# Substitutions in a minibinder against a NifX family protein

The target was a putative Fe-Mo cluster-binding NifX family protein from Dielma fastidiosa.

Target sequence: MKAAVTTENQEVFQHFGKCQTFTLAVIENNQILSKSMLDAQGNGHSALVGLLQAQGVDTLVCGGIGQGAVDALSAAGIQVIRGCQGRVSMILELLAQGLLKDNPSQVCDHHDHDCKEHTC

Starting minibinder sequence: MSIEEEFEELLRNASQYSKKEFALRFAILVNKAIEQGAMTPRIKELIPELQRKFEEIYERKNQ

Co-folded model of the target and the binder:
């Protein structure tokens, strides 16, 4: 598995289309084999999907994400895990152990706290 | 013991667990708190503390 996590200040960034940085991780046999950083350079979601595809990413981990971006990622063969928040290091370990759950309620904002408890 | 006490025990005893065991116990407790509607203000404080403890113990080897 090659995963990308939307990242700001070592935490999951909440707006996919505005993401400036991804943490890339290679995960095999429930182990994180490598981690690196990828600069997104302020691209919109179409260019970000192309960038992730060029990196061989098969799984995106993010907080909030628009349906257009989800559709584009799915068309590119990239699985989406949404509704994540907190420290990227902990999120990646949960992903590696198969403990990270997708939350289809990507519209979770300040008043919907239940969506945020799946990952932190 | 209460869910709050289980979170506090996990934080207190973090160094006794492997990285995988800590992550599993954390995930179980978060799911338990959600399922029982027991996401108290104290648990909300403990969650980021546990995430930082995870980094402190298991992830600060990149330097």
């Amino acid at each position: 598995m090659k995963a990308a996590v939307t990242t700001e200040n070592q935490e999951v960034f909440q707006h996919f289309g505005k993401c400036q940085t991804f943490t890339l991780a290679v995960i095999e046999n429930n182990q994180i084999l490598s981690k690196s950083m990828l600069d997104a350079q302020g691209n919109g979601h179409s260019a970000l999907v192309g960038l992730l595809q060029a990196q061989g990413v098969d799984t995106l981990v993010c907080g909030g994400i628009g349906q257009g971006a989800v559709d584009a990622l799915s068309a590119a063969g990239i699985q989406v895990i949404r509704g994540c928040q907190g420290r990227v290091s902990m999120i990646l370990e949960l992903l590696a152990q198969g403990l990270l759950k997708d939350n289809p309620s990507q519209v979770c904002d300040h008043h919907d706290h239940d969506c945020k408890e799946h990952t932190c | 013991m209460s869910i709050e006490e289980e979170f506090e025990e996990l934080l207190r005893n973090a160094s006794q667990y492997s990285k995988k065991e800590f992550a599993l116990r954390f995930a179980i407790l978060v799911n338990k708190a959600i399922e029982q509607g027991a996401m108290t203000p104290r648990i909300k404080e403990l969650i980021p503390e546990l995430q930082r403890k995870f980094e402190e113990i298991y992830e600060r080897k990149n330097q």

All structures and binding outcomes here were predicted by a computational model, and none was measured experimentally.

1. K19M, in helix 2 of the binder, was predicted to weaken binding relative to the starting design. Lys19 had rested against the target's Glu93, and with methionine there the model could not place the binder with confidence. Methionine is about as long as lysine but uncharged, so the loss of a positive charge beside an acidic residue was a plausible cause.

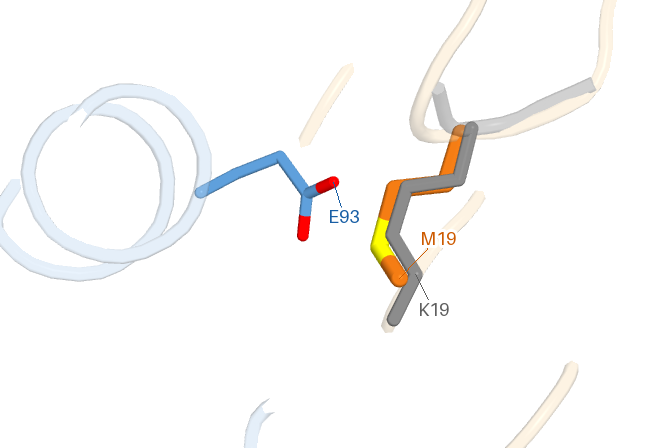
K19M near the target's Glu93, overlaid on the earlier pose, with the old side chain in gray, the new one in orange and target residues in blue. Here and below, any dashes link polar atoms that lie close in one sampled model; a bond that most other predictions lack is treated as absent in the text.

2. A27L, further along helix 2, ranked worse than the starting design, which remained the current lead. The methyl group of Ala27 had lain against Leu99 in a target loop, whereas the variant had no reliable binding position. Leucine suits a hydrophobic neighbor chemically, but there may have been too little room for it.

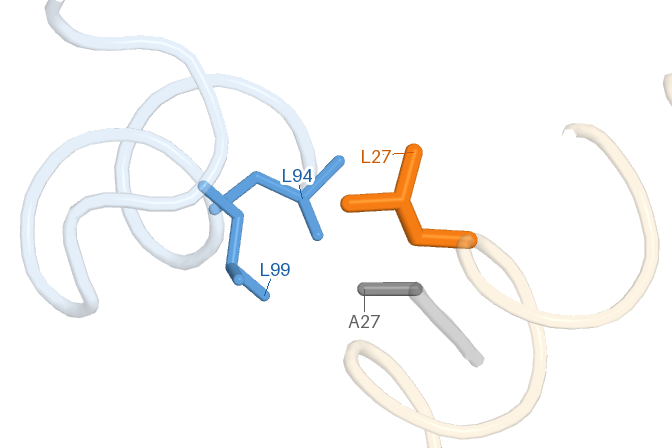
A27L with the target's Leu94 and Leu99.

3. F54M, in helix 3, made the binder less likely to bind, by the model. Phe54 had covered Ser89, Met90 and Glu93 on a target helix, and its replacement left the placement of the binder uncertain. Methionine is also hydrophobic, which suggested that the broad, rigid shape of the ring mattered as well as its nonpolar character.

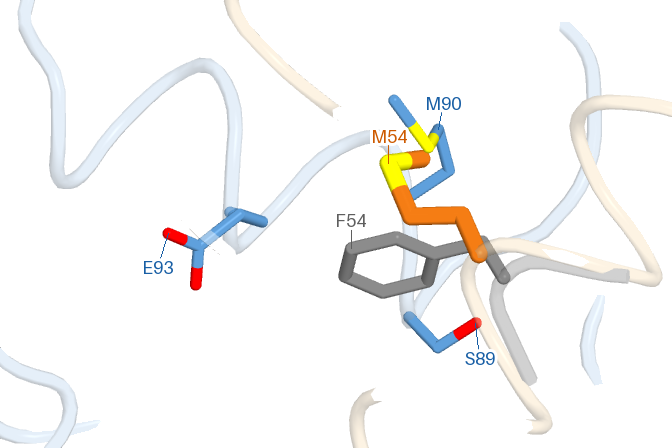
F54M overlaid on the earlier pose, with the target's Ser89, Met90 and Glu93.

4. E59I, in the loop after helix 3, ranked below the current lead. Glu59 had formed a salt bridge with Lys35 on a target strand and had also touched the target's Ser89. The variant gave no dependable complex, possibly because isoleucine offers neither a charge nor a hydrogen-bonding group to these polar partners.

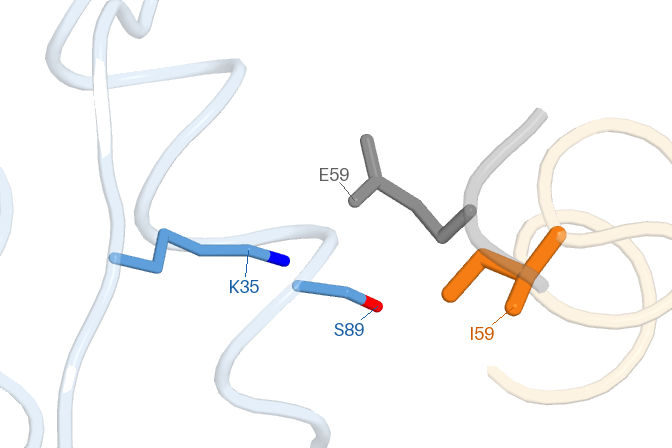
E59I with the target's Lys35 and Ser89.

5. N62Y, near the binder's C-terminus, was predicted to weaken binding. Asn62 had made no persistent contact with the target, yet with tyrosine in its place the model lost confidence in the binding arrangement. The contacts did not explain this result.

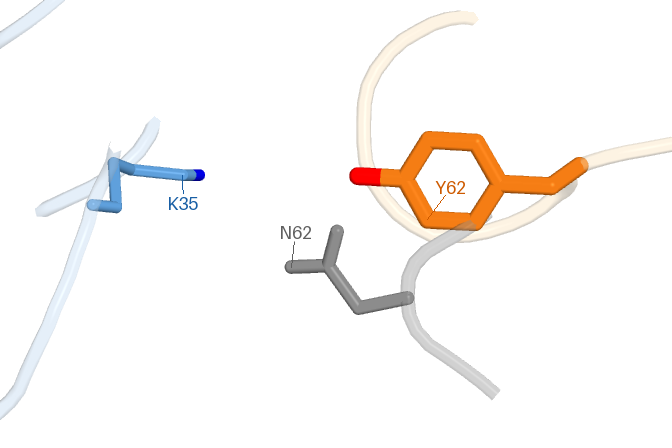
N62Y overlaid on the earlier pose, with the target's Lys35.

6. With E55Q, in helix 3, the design ranked worse. Glu55 had made a salt bridge to the target's Arg87 and a hydrogen bond to its Ser89, against which it also packed. No well-defined complex emerged for the variant. Glutamine keeps nearly the same shape and can still form hydrogen bonds, so the negative charge was probably the important property.

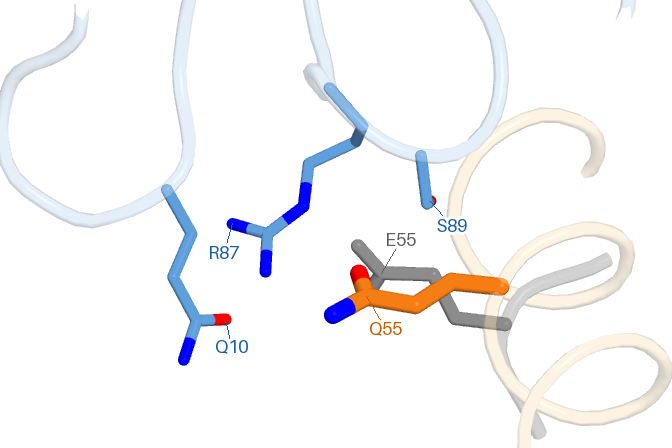
E55Q overlaid on the earlier pose, with the target's Gln10, Arg87 and Ser89.

7. Q51I, one turn earlier in helix 3, left the design less likely to bind, by the model. Gln51 had hydrogen-bonded to the backbone of the target's Arg87 and leaned against Arg87 and Met90. The isoleucine variant could not be positioned reliably. A nonpolar side chain that branches close to the backbone may have been a poor match for this polar target loop.

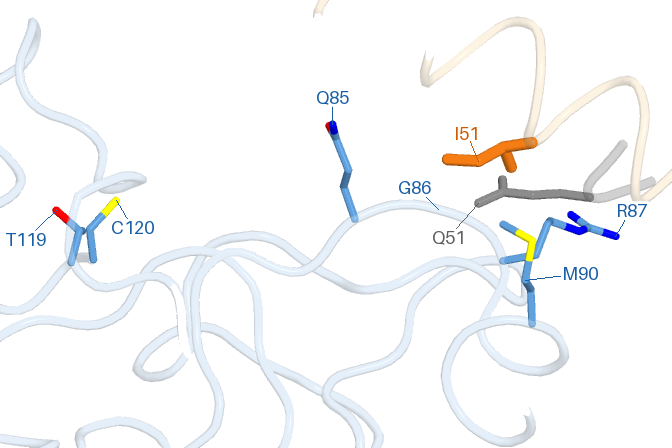
Q51I with the target's Gln85, Gly86, Arg87 and Met90 among the surrounding residues.

8. K19S, in helix 2, ranked worse, so the starting design stayed the current lead. Serine replaced the long side chain that had reached the target's Glu93, and the binder's position again became uncertain. Neither a long neutral residue nor a short polar one had stood in for lysine, a pattern consistent with a preference for positive charge here.

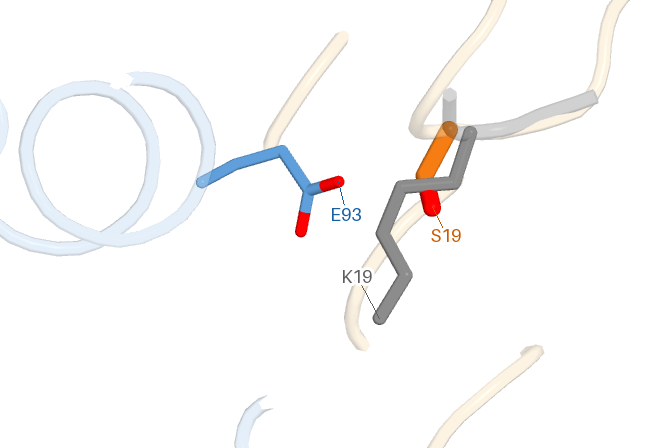
K19S overlaid on the earlier pose, with the target's Glu93.

9. P48S, in helix 3, was predicted to strengthen binding, and this variant became the current lead. Neither proline nor serine held a lasting contact with the target, so the contacts offered no explanation. Proline lacks a backbone amide hydrogen and can distort a helix. Its removal may therefore have acted indirectly, through the helix that carries the binder's Gln51, Phe54 and Glu55.

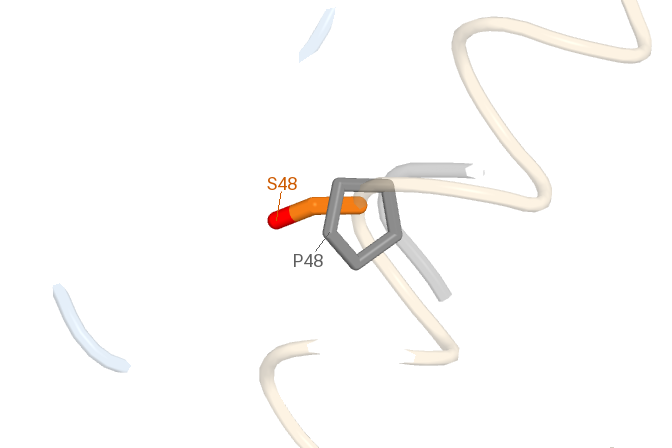
P48S, with no target residue close enough to be drawn.

10. A23V, in helix 2, ranked better still and was carried forward with P48S as the current lead. Ala23 had only grazed the target's Met90, Glu93, Leu94 and Leu99. Val23 packed against the first three, and the binder shifted on the target. The two extra methyl groups probably filled space that alanine had left open over this largely hydrophobic patch, although the shift itself may also have contributed.

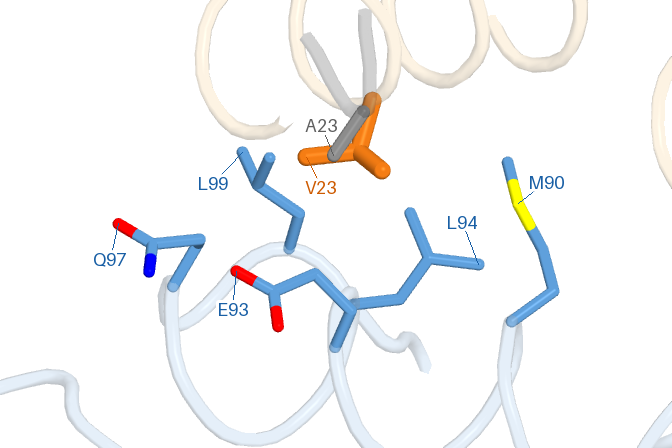
A23V with the target's Met90, Glu93, Leu94, Gln97 and Leu99.

11. F54L, in helix 3, ranked far worse than the current lead. Phe54 had still spanned the target's Ser89, Met90 and Glu93, but with leucine the model found no trustworthy placement. As with methionine, the likely reading was that a smaller, nonaromatic side chain could not cover the same stretch of target helix.

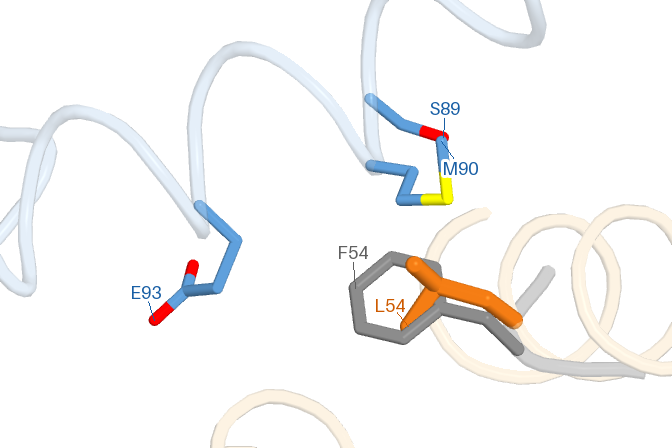
F54L with the target's Ser89, Met90 and Glu93.

12. K20R, in helix 2, left predicted binding essentially unchanged and was not kept. Lys20 had packed against the target's Gln97, whereas Arg20 only brushed it. Both residues are long and positively charged, and the looser contact appeared to matter little in this design.

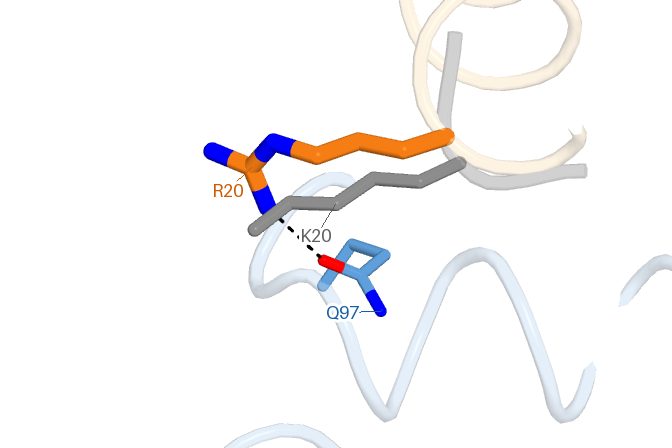
K20R with the target's Gln97.

13. F26M/A27V, at adjacent positions in helix 2, was predicted to weaken binding greatly, and neither substitution was retained. Phe26 had sat against the target's Met90 and Leu94, but Met26 kept no regular contact. Val27 touched the target's Leu99, as alanine had. Three other binder residues lost contacts with the target: Val23 with Met90, Leu24 with Leu99 and Gln51 with Gly86. The disturbance thus spread across both helices, but this variant alone could not show which substitution was responsible.

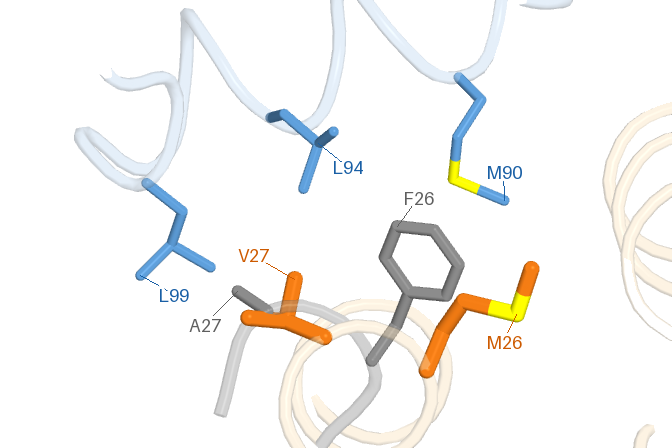
F26M/A27V with the target's Met90, Leu94 and Leu99.

14. Q36G, in helix 2, ranked about level with the current lead, which stayed in place. Neither glutamine nor glycine engaged the target consistently. Glycine tends to destabilize helices, but any such cost was not evident at this position away from the interface.

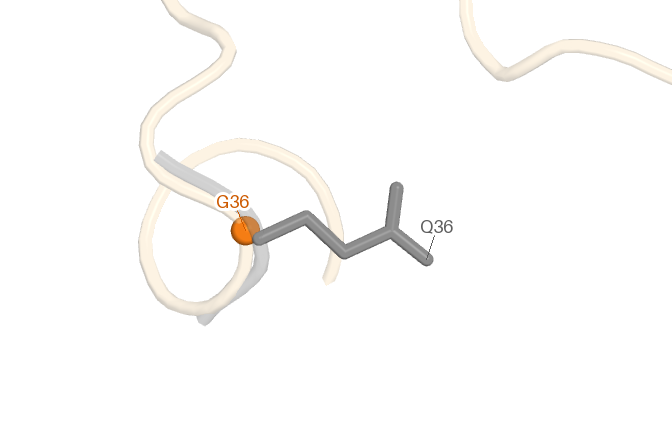
Q36G, with no target residue near enough to appear.

15. After N31R, also in helix 2, the design was about as likely to bind as before, by the model, and the substitution was not adopted. Asn31 had made only glancing contact with Lys101 in a target loop. Arg31 brought a positive charge close to that lysine, an arrangement that is normally repulsive. Two long, flexible side chains can share such a space if water screens their charges, which may explain the tolerance.

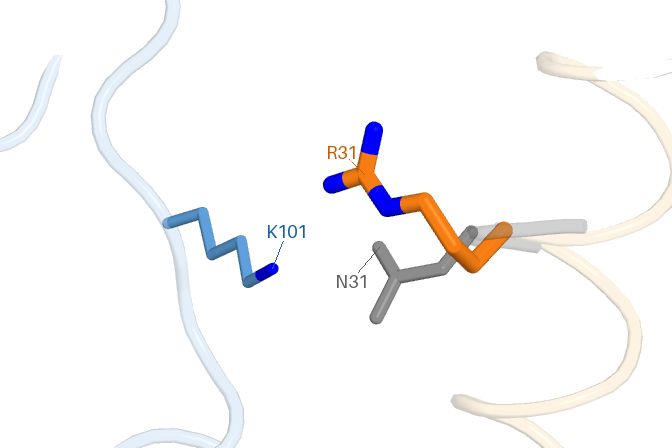
N31R with the target's Lys101.

16. F26M, in helix 2, ranked far below the current lead. Phe26 had contacted both Met90 and Leu94 of the target, while Met26 reached only Met90. This substitution was therefore enough to cause a large predicted loss without A27V, whose own effect remained unknown. The aromatic ring probably bridged the two hydrophobic residues in a way that a slender, flexible chain could not.

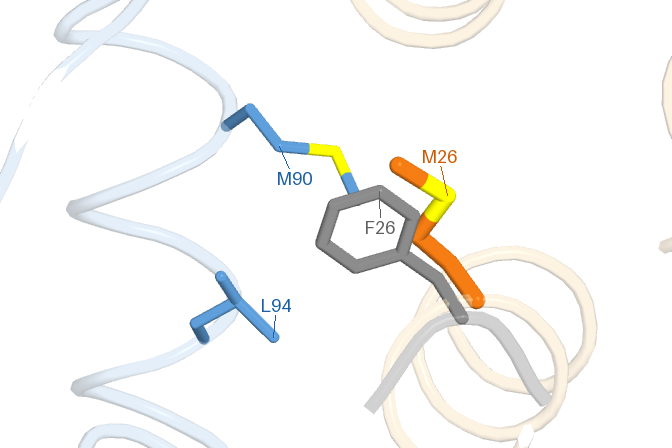
F26M with the target's Met90 and Leu94.

17. K20R/Q51E, with one substitution in helix 2 and one in helix 3, was predicted to strengthen binding greatly, and the pair joined P48S and A23V in the current lead. Where Lys20 had simply packed against the target's Gln97, Arg20 formed a hydrogen bond to it. Glu51 kept the contacts of Gln51 with the target's Gly86 and Arg87, but gave up the Met90 contact and the hydrogen bond to the Arg87 backbone. Elsewhere, the binder's Lys19 gained a salt bridge with the target's Glu93.

K20R alone had made little difference, so the gain seemed to need Q51E, but Q51E was never tested singly and the two may have cooperated. A negative charge near the target's Arg87 could have been favorable, although Glu51 made no salt bridge with it. The backbone hydrogen bond was evidently dispensable, which suggested that Q51I had suffered from its shape or lack of polarity more than from losing that particular bond.

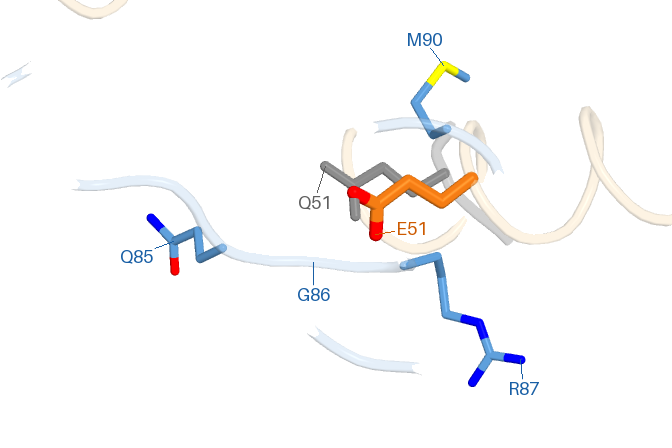
Q51E with the target's Gln85, Gly86, Arg87 and Met90.

18. F54L, in helix 3 of the new current lead, made the design far less likely to bind, by the model, and was discarded. Phe54 had again lain across the target's Ser89, Met90 and Glu93, and leucine again left the binder's placement unresolved. The gains made elsewhere apparently could not compensate for losing the ring.

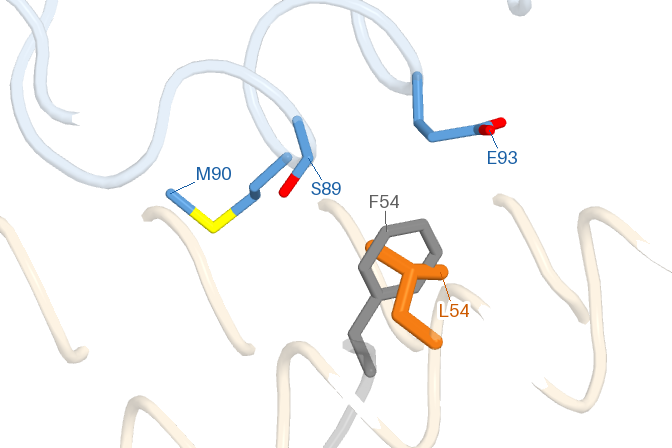
F54L beside the target's Ser89, Met90 and Glu93.

The best design overall was variant 17, carrying K20R/A23V/P48S/Q51E. It ranked far better than the starting design, and its interface was predicted with confidence.

Final minibinder sequence: MSIEEEFEELLRNASQYSKREFVLRFAILVNKAIEQGAMTPRIKELISELERKFEEIYERKNQ

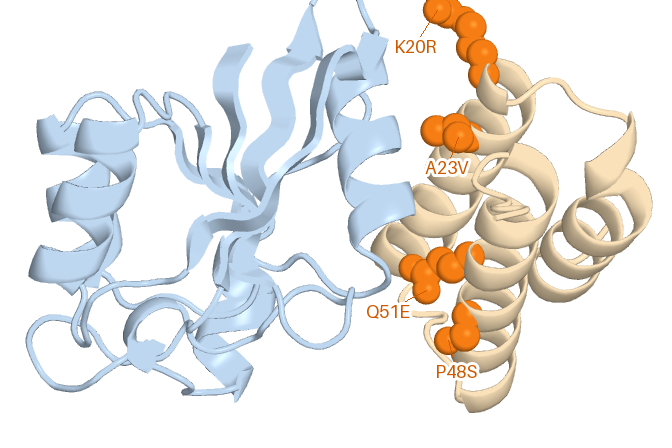
The whole final complex, with the target in pale blue, the binder in pale orange and the side chains that differ from the start as orange spheres.

The predictions favored a binder that covered the target's hydrophobic Met90, Leu94 and Leu99 with closely fitting side chains. Binder positions 26 and 54 were best served by phenylalanine, and position 23 by valine in place of alanine. At position 27, alanine was preferred to leucine. The binder's Phe22 and Leu24 completed this patch but were never varied.

Around that core, the model favored complementary charges: the binder's Lys19 with the target's Glu93, Glu55 with Arg87, and Glu59 with Lys35. Glutamate at binder position 51, beside the target's Arg87, was favored together with arginine at position 20, facing its Gln97. Away from the contacts, serine was preferred to proline at position 48, while the substitutions tried at 31 and 36 made little difference. The changes to avoid, by these predictions, were replacing Phe26 or Phe54 with a nonaromatic residue, removing the charge at 19, 55 or 59, and placing leucine at 27, isoleucine at 51 or tyrosine at 62.